# A helical minibinder against a DUF6933 domain

Our starting design is an 85-residue helical minibinder, modelled lying across a DUF6933 domain-containing protein from Sedimentisphaerales. Every structure here is predicted, and every verdict on binding is computed from those structures, not measured.

The target sequence: MFILHCTKKAQDRLKVKPADALSEPTTRFGNWYCNEFTASRRKYMIFVNERTLLPIVISVKGLKTSRDILELFKQRLFKAFLLLQLPEERFMPELMEMDEVVFAKTSNRSIIGSMNDIIAQTKFSSDYHGIDVDSPAMFETLSQIPLKANGYKRSTELVAELLRP

The starting binder: SDKEKFEEILEIYKKLKEIRKEMVEENEDDEEELEEAKEKAEKFEEQEPKVIKILKESKDVDEALEKLSKLLSGFIVRVIYNLIN

Predicted complex (target, then binder):
Amino acid sequence: MFILHCTKKAQDRLKVKPADALSEPTTRFGNWYCNEFTASRRKYMIFVNERTLLPIVISVKGLKTSRDILELFKQRLFKAFLLLQLPEERFMPELMEMDEVVFAKTSNRSIIGSMNDIIAQTKFSSDYHGIDVDSPAMFETLSQIPLKANGYKRSTELVAELLRP
Amino acid sequence: SDKEKFEEILEIYKKLKEIRKEMVEENEDDEEELEEAKEKAEKFEEQEPKVIKILKESKDVDEALEKLSKLLSGFIVRVIYNLIN
């Protein structure tokens, strides 16, 4: 079970209402934040992990349900772990534990600020270099940016640390 | 050349400033997101004259980046550094 903190636009896209009360997440990554944004005239969603600031960006074109969106998110998270050269035995238990989601309101202003910095970088790199927004190249760019909310560490370092046995 | 890189640094800064303005409009229906977006956009406007001054007064790109790293957030400096190298 993981918790997904949704902005108003993300709640509307996912067609969900935040829960009244929250249990503790059972996953190591725990809490994620998400928002919807536009880049290169297309709609995307971003998912940012609270502990690592690891970002996952997906296109929502043609996705009709929250189930479809969350399945694509988990598929892209799987690919992200492969791009980070993590062995499957380290991250597969985490992904298997992400079968259940609880939706929540956004509450951490520091994570909101970091997510918006990542959105700004995504918009910039798409416009300036023509990098596809949901591509491996964009992921590599975004996952290595040091951010204030995590003490200017790279998300890649924090992900590896969190998934240690 | 250093002069070409200074022009590129200023271009990158101005593009990031315009993106922050777009994000204000994009989030006008979400009070918490709007407040955050406005703070970021206002900071870019406030810091722009200082960025321009650093670029005019620095001897080379390395000095400019060092001075910018003390003024701007690490996020912005990293974006600039990666794009001019």
């Amino acid at each position: 079970m993981f918790i997904l903190h949704c902005t108003k636009k993300a709640q509307d896209r996912l067609k969900v209402k935040p829960a009244d009360a929250l249990s503790e997440p059972t996953t190591r990554f725990g809490n994620w934040y998400c928002n919807e944004f536009t880049a290169s005239r297309r709609k995307y969603m971003i998912f940012v992990n609270e502990r690592t600031l690891l970002p996952i960006v997906i296109s929502v074109k043609g996705l009709k349900t929250s189930r479809d969106i969350l399945e694509l998110f988990k598929q892209r998270l799987f690919k992200a772990f492969l791009l980070l050269q993590l062995p499957e035995e380290r991250f597969m238990p985490e992904l298997m534990e992400m079968d259940e989601v609880v939706f929540a309101k956004t509450s951490n202003r520091s994570i909101i600020g970091s997510m918006n910095d990542i959105i700004a970088q995504t918009k910039f790199s798409s416009d300036y270099h023509g990098i596809d927004v949901d591509s491996p190249a964009m992921f590599e760019t975004l996952s290595q940016i040091p951010l204030k909310a995590n003490g200017y560490k790279r998300s890649t370092e924090l992900v590896a640390e969190l998934l240690r046995p | 050349s250093d002069k070409e890189k200074f022009e590129e640094i200023l271009e990158i800064y101005k593009k990031l400033k315009e993106i922050r303005k777009e994000m204000v409009e994009e989030n006008e229906d979400d009070e918490e997101e709007l407040e955050e977006a406005k703070e970021k956009a206002e900071k870019f406007e406030e810091q722009e004259p200082k960025v321009i001054k650093i670029l005019k007064e620095s001897k080379d790109v390395d000095e400019a980046l060092e001075k910018l790293s003390k003024l701007l957030s690490g996020f912005i400096v990293r974006v600039i550094y990666n794009l001019i190298n």

The binder's first helix runs along a target helix bearing Asn116, Asp117, Lys123 and Phe124. Its second helix lies near the target's Arg109 and Ile112, and its fourth reaches Phe124 and Pro146. Residues numbered above 100 always belong to the target; lower numbers are the binder's unless I say otherwise. Each mutant is built on the best design so far, the incumbent, and compared with it.

## The first two helices

We begin with valine in place of Ile12, which packs on Phe124, and arginine in place of Glu33, which touches the target's Thr7 and hydrogen-bonds to Asn116. In silico, affinity declines relative to the incumbent. Val12 still reaches Phe124, but Arg33 lies against Ile112 and gives up the bond to Asn116, a plausible cost.

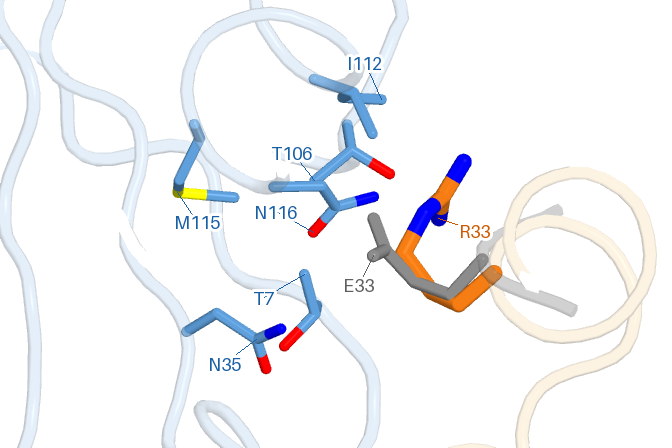
Arginine in place of Glu33 near the target's Thr7, Ile112 and Asn116, with the old side chain gray, the new one orange and target residues blue. Dashes in these pictures mark polar contacts in a single prediction; the text counts only contacts that most of the models share.

Next comes alanine in place of Met23, which rests on Asn116, Ile119, Ala120 and Lys123, with arginine in place of Glu35, which grazes Arg109. This pair is predicted to reduce affinity sharply. Ala23 makes no steady contact, and Arg35 puts positive charge beside Arg109. Either the vacated space or the repulsion could be responsible.

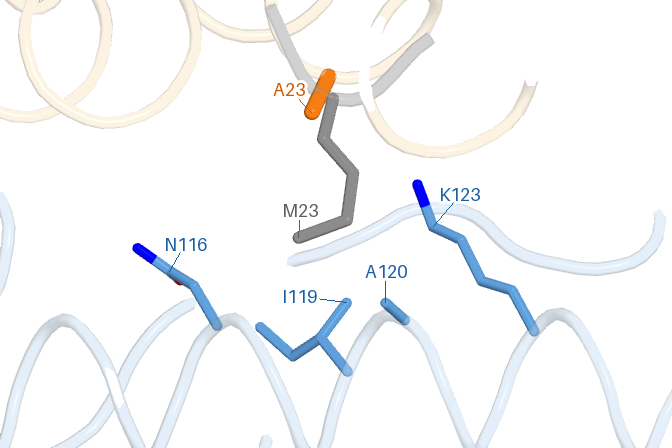
Alanine in place of Met23, with the target's Asn116, Ile119, Ala120 and Lys123.

Now take aspartate in place of Arg20, the salt-bridge partner of Asp117, and alanine in place of Glu32, which hydrogen-bonds to Thr106 and touches Ile112. Predicted binding stays about where it was. Both positions largely let go of the target, while Asn27 gains a hydrogen bond to the target's Asn35. The lost contacts may be dispensable, or compensated.

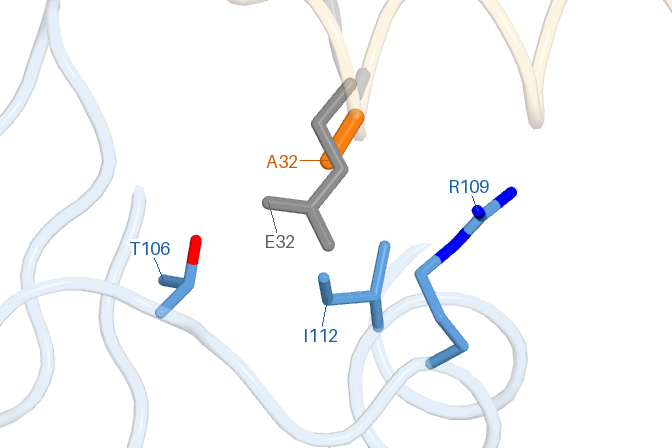
Alanine in place of Glu32, with the target's Thr106, Arg109 and Ile112.

Then we have glutamine in place of Glu8, which hydrogen-bonds to Tyr128, and arginine in place of Glu36, which touches Gly113 and bonds to Asn116. The combination is a computed loss for binding. Both hydrogen bonds disappear, and Arg36 presses against Arg109, where like charges probably repel.

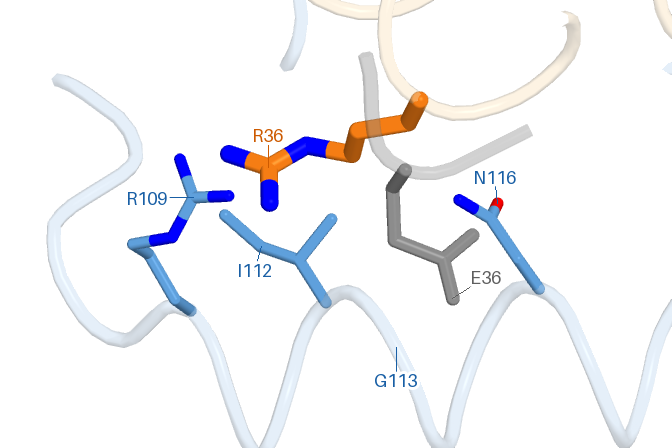
Arginine in place of Glu36, with the target's Arg109, Ile112, Gly113 and Asn116.

## Around Phe124 and Pro146

Consider leucine in place of Glu8, the partner of Tyr128; methionine in place of Leu16, which touches Phe124; and leucine in place of Ile19, which covers Ala120, Lys123 and Phe124. In the model, this set seems unfavorable to binding. Met16 keeps its contact, but Leu8 cannot hydrogen-bond to Tyr128 and Leu19 misses Ala120. Shape may matter here as much as hydrophobicity.

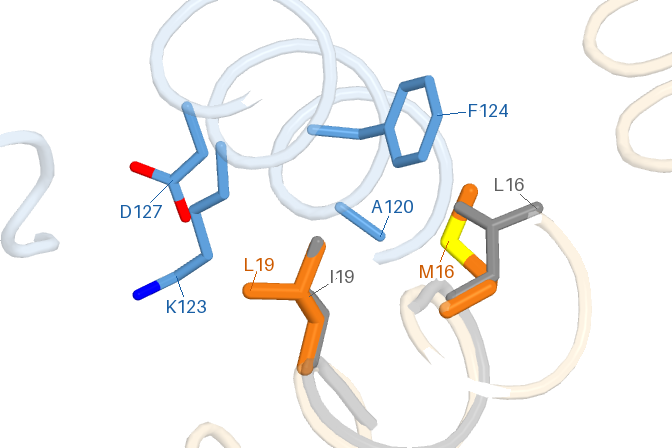
Leucine in place of Ile19 and methionine in place of Leu16, with the target's Ala120, Lys123 and Phe124.

Now we put asparagine in place of both Leu16, against Phe124, and Arg78, against Pro146. In silico, affinity improves, and this mutant becomes the incumbent. Asn78 still packs on Pro146, Asn16 only brushes Phe124, and Asn27 picks up the target's Asn35. These contacts do not readily explain the gain.

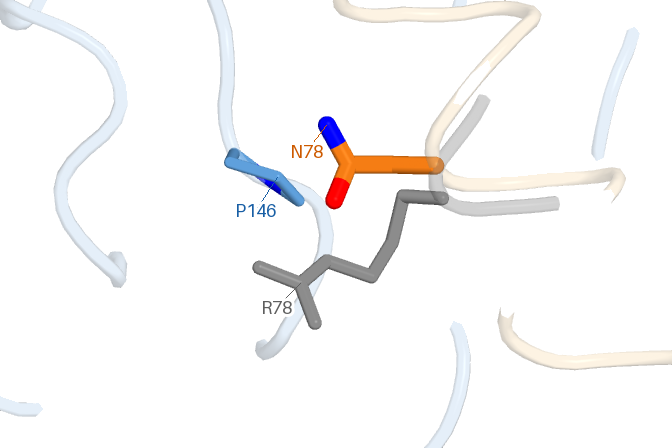
Asparagine in place of Arg78, with the target's Pro146.

## Around Asn116

On the second helix, we try alanine in place of Glu33, aspartate in place of Glu36, and serine in place of Ala37. Going in, Glu33 contacts Asn116 and the target's Thr7, Glu36 packs on Ile112 and Gly113, and Ala37 has no steady partner. The trio is predicted to enhance affinity, so we carry it forward.

Asp36 forms a salt bridge with Arg109, and Asn116 now hydrogen-bonds to Asp36, Ser37, Asn27 and the backbone of Ala33. An asparagine amide both donates and accepts hydrogen bonds, and short side chains probably let partners gather around it. We cannot credit any one substitution.

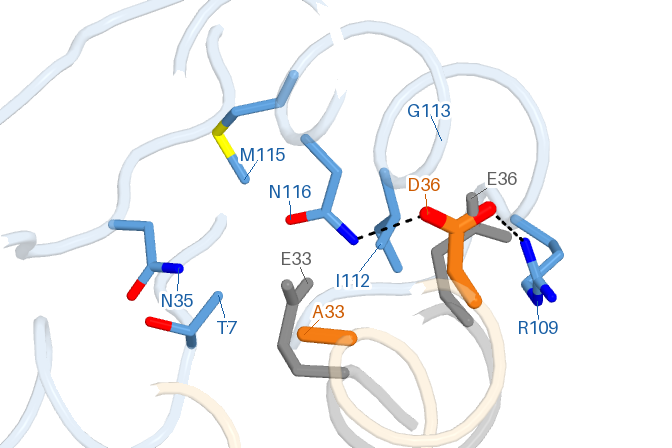
Aspartate in place of Glu36 and alanine in place of Glu33, with the target's Thr7, Arg109, Ile112 and Asn116.

Next is glutamine in place of Met23, still lying between Asn116 and Lys123, with alanine in place of Leu83, which touches Phe124, Tyr128 and His129. Predicted binding goes up, and both substitutions join the incumbent. Gln23 trades methionine's packing for a hydrogen bond to the backbone of Asn116. Ala83 retains only Phe124, while Glu8 and Ile12 now pack on Tyr128. The new bond, the repacking or both may help.

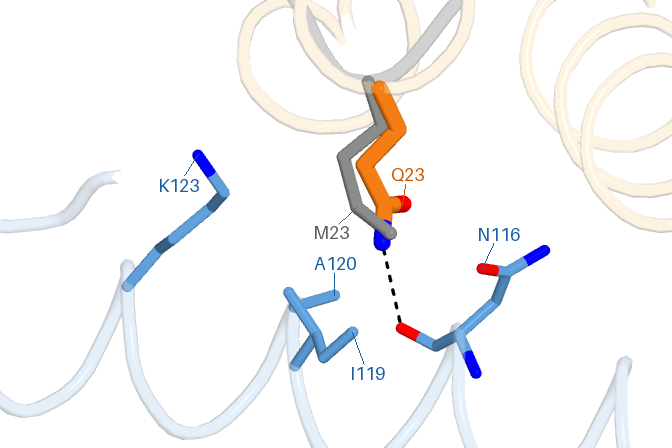
Glutamine in place of Met23, with the target's Asn116, Ile119, Ala120 and Lys123.

What about asparagine in place of that Gln23, and threonine in place of Asn27, which bonds to the target's Asn35 and Asn116? The model counts this a loss for binding. The shorter Asn23 bonds to Lys123 instead of Asn116, and Thr27 makes neither of asparagine's bonds. Thinning the network around Asn116 is the likely cost.

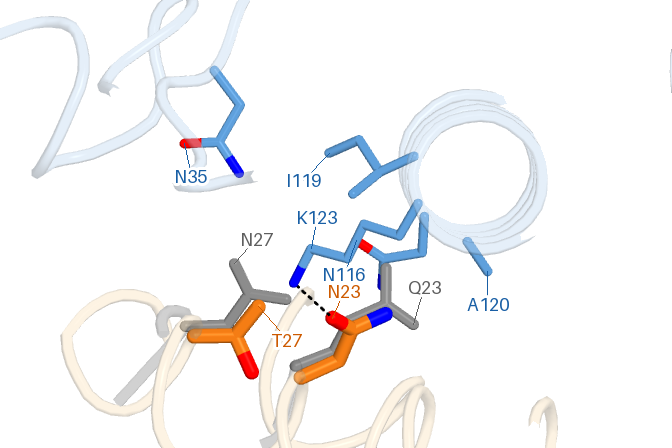
Asparagine in place of Gln23 and threonine in place of Asn27, with the target's Asn35, Asn116 and Lys123.

## The target's strand and the neighboring helix

The binder's Glu26 packs on the target's Phe37, bonds to the backbone of its Thr38, and pairs with Lys123. We put isoleucine in its place, and glycine in place of Ser37, a partner of Asn116. Computationally, this seems unfavorable to binding. Ile26 makes only a backbone bond to the target's Lys9. Glycine has no hydroxyl for Asn116 and may also loosen the helix.

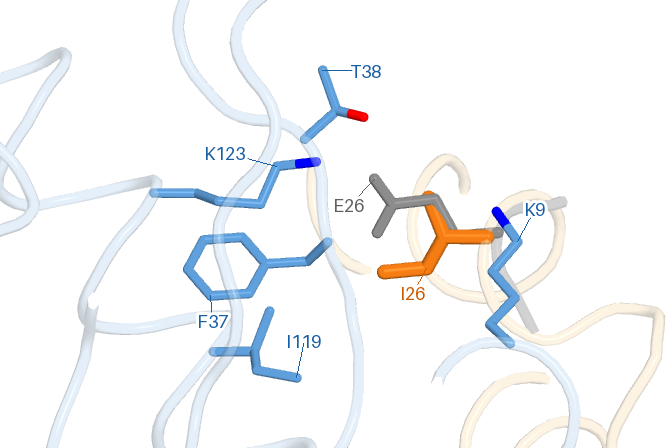
Isoleucine in place of Glu26, with the target's Lys9, Phe37, Thr38 and Lys123.

Now take proline in place of Glu32, which touches Ile112, and glutamine in place of Glu35, at the fringe of Arg109. In silico, affinity is on par with the incumbent, which we keep. Pro32 packs on Arg109 and Ile112, and Gln35 remains peripheral. Proline is probably tolerated because it sits near the start of its helix.

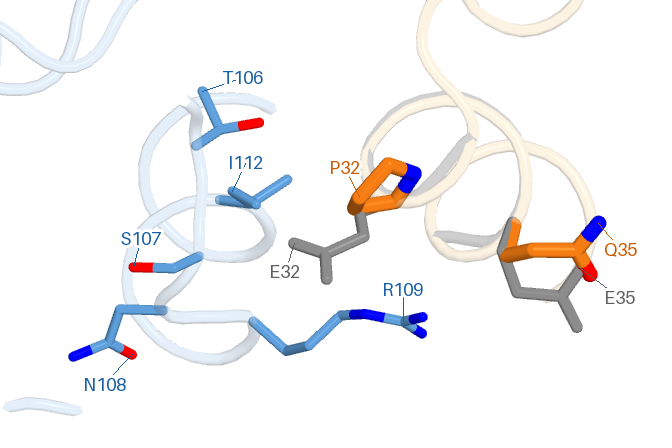
Proline in place of Glu32 and glutamine in place of Glu35, with the target's Arg109 and Ile112.

Next come lysine in place of Arg20, aspartate in place of Glu26, and tyrosine in place of Ser37, whose partners include Asp117, Lys123 and Asn116, respectively. Together they are predicted to reduce affinity greatly. Those pairings survive, but Asp26 no longer reaches the target's Phe37 or Thr38, and Asn27 loses the target's Asn35 and Asn116. The shorter acid, or crowding by the tyrosine ring, could be to blame.

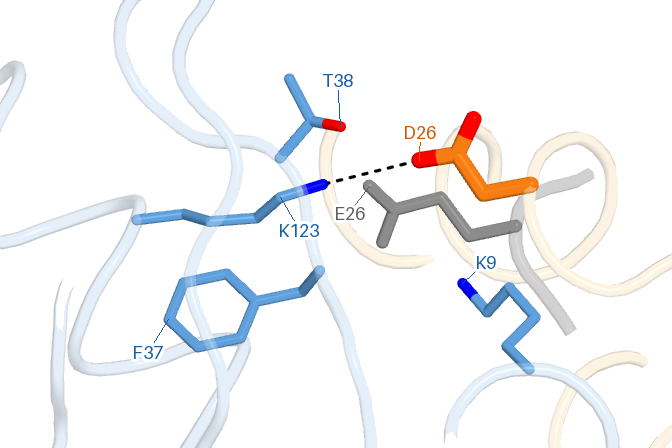
Aspartate in place of Glu26, with the target's Lys9, Phe37, Thr38 and Lys123.

We also try tyrosine in place of Glu26, with its strand contacts and salt bridge, and asparagine in place of Phe75, which packs on Asp117 and Gln121. Modelled binding goes down. Tyr26 spreads over the target's Lys9, Glu36, Phe37 and Thr38, but loses the salt bridge to Lys123. Asn75 hardly touches the target, and Ser37 releases Asn116. The added packing apparently cannot cover those losses.

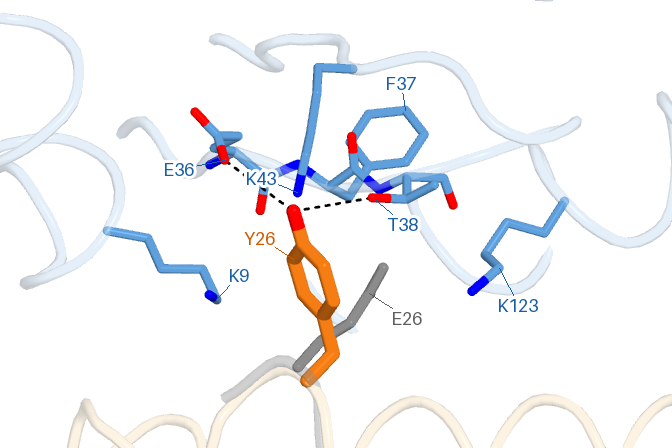
Tyrosine in place of Glu26, with the target's Lys9, Glu36, Phe37, Thr38 and Lys123.

## Arg109 and the Phe124 patch

Here is methionine in place of Ile12, which covers Phe124 and Tyr128, and asparagine in place of Asp36, which engages Arg109 and Asn116. This is a predicted loss for binding. Met12 keeps both aromatic contacts, and Asn36 still bonds to Asn116, but the salt bridge is gone. Since asparagine closely matches aspartate in size, the missing charge is the natural suspect.

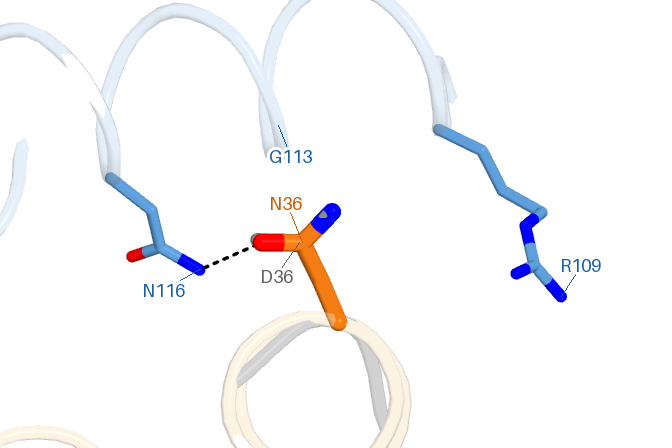
Asparagine in place of Asp36, with the target's Arg109, Gly113 and Asn116.

Now consider leucine in place of Ile19, threonine in place of Asn27, and lysine in place of Asp36. Ile19 covers Ala120, Lys123 and Phe124, while the other two bond to Asn116 and also hold the target's Asn35 and Arg109, respectively. In the model, this seems strongly unfavorable to binding. Leu19 misses Ala120, Thr27 loses its hydrogen bonds, and Lys36 leaves Arg109 and Asn116 for Ile112 and Gly113. These losses probably compound.

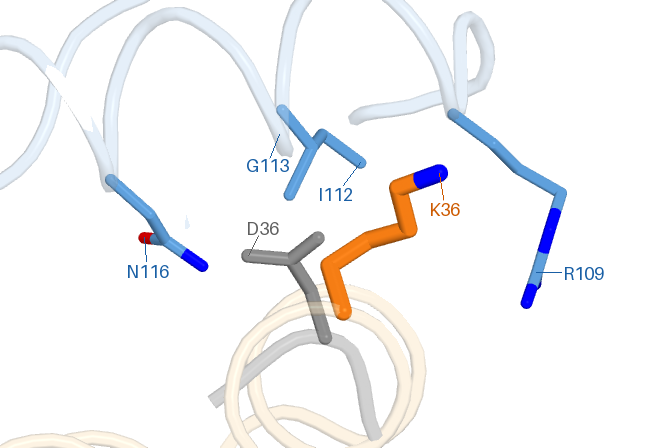
Lysine in place of Asp36, with the target's Arg109, Ile112, Gly113 and Asn116.

## What this target wants

The best design carries Asn16, Gln23, Ala33, Asp36, Ser37, Asn78 and Ala83. It is predicted to bind far better than the start, with a confidently modelled interface.

Its sequence: SDKEKFEEILEIYKKNKEIRKEQVEENEDDEEALEDSKEKAEKFEEQEPKVIKILKESKDVDEALEKLSKLLSGFIVNVIYNAIN

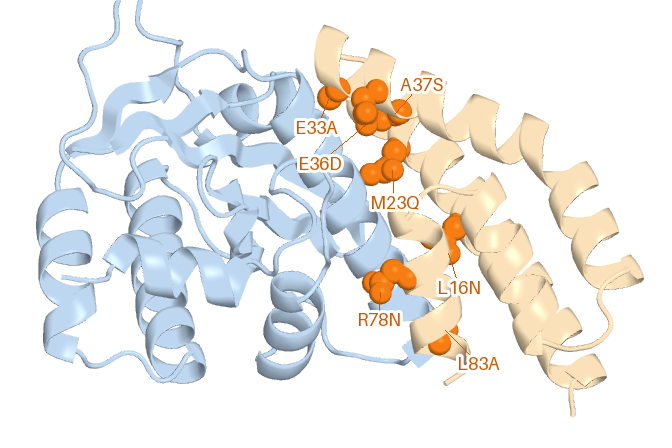
The final complex, with the target pale blue, the binder pale orange, and side chains that differ from the start as orange spheres.

Because substitutions came in groups, each preference is an inference. The predictions favor surrounding the target's Asn116 with hydrogen-bond partners: glutamine at binder position 23, asparagine at 27, aspartate at 36 and serine at 37, with a small alanine at 33. They favor acids facing the target's positive charges, with Asp36 at Arg109 and Glu26 at Lys123, where glutamate also reaches the strand.

On the Phe124 and Tyr128 patch, they favor keeping Ile12 and Ile19, with Glu8 bonding at the edge and Phe75 packing nearby on Asp117 and Gln121. Positions 16 and 83 need not be large hydrophobes, and position 32 appears forgiving.

What the predictions disfavor is positive charge at 33, 35 or 36, glycine or tyrosine at 37, and side chains at 23, 26 or 27 that cannot reach their polar partners.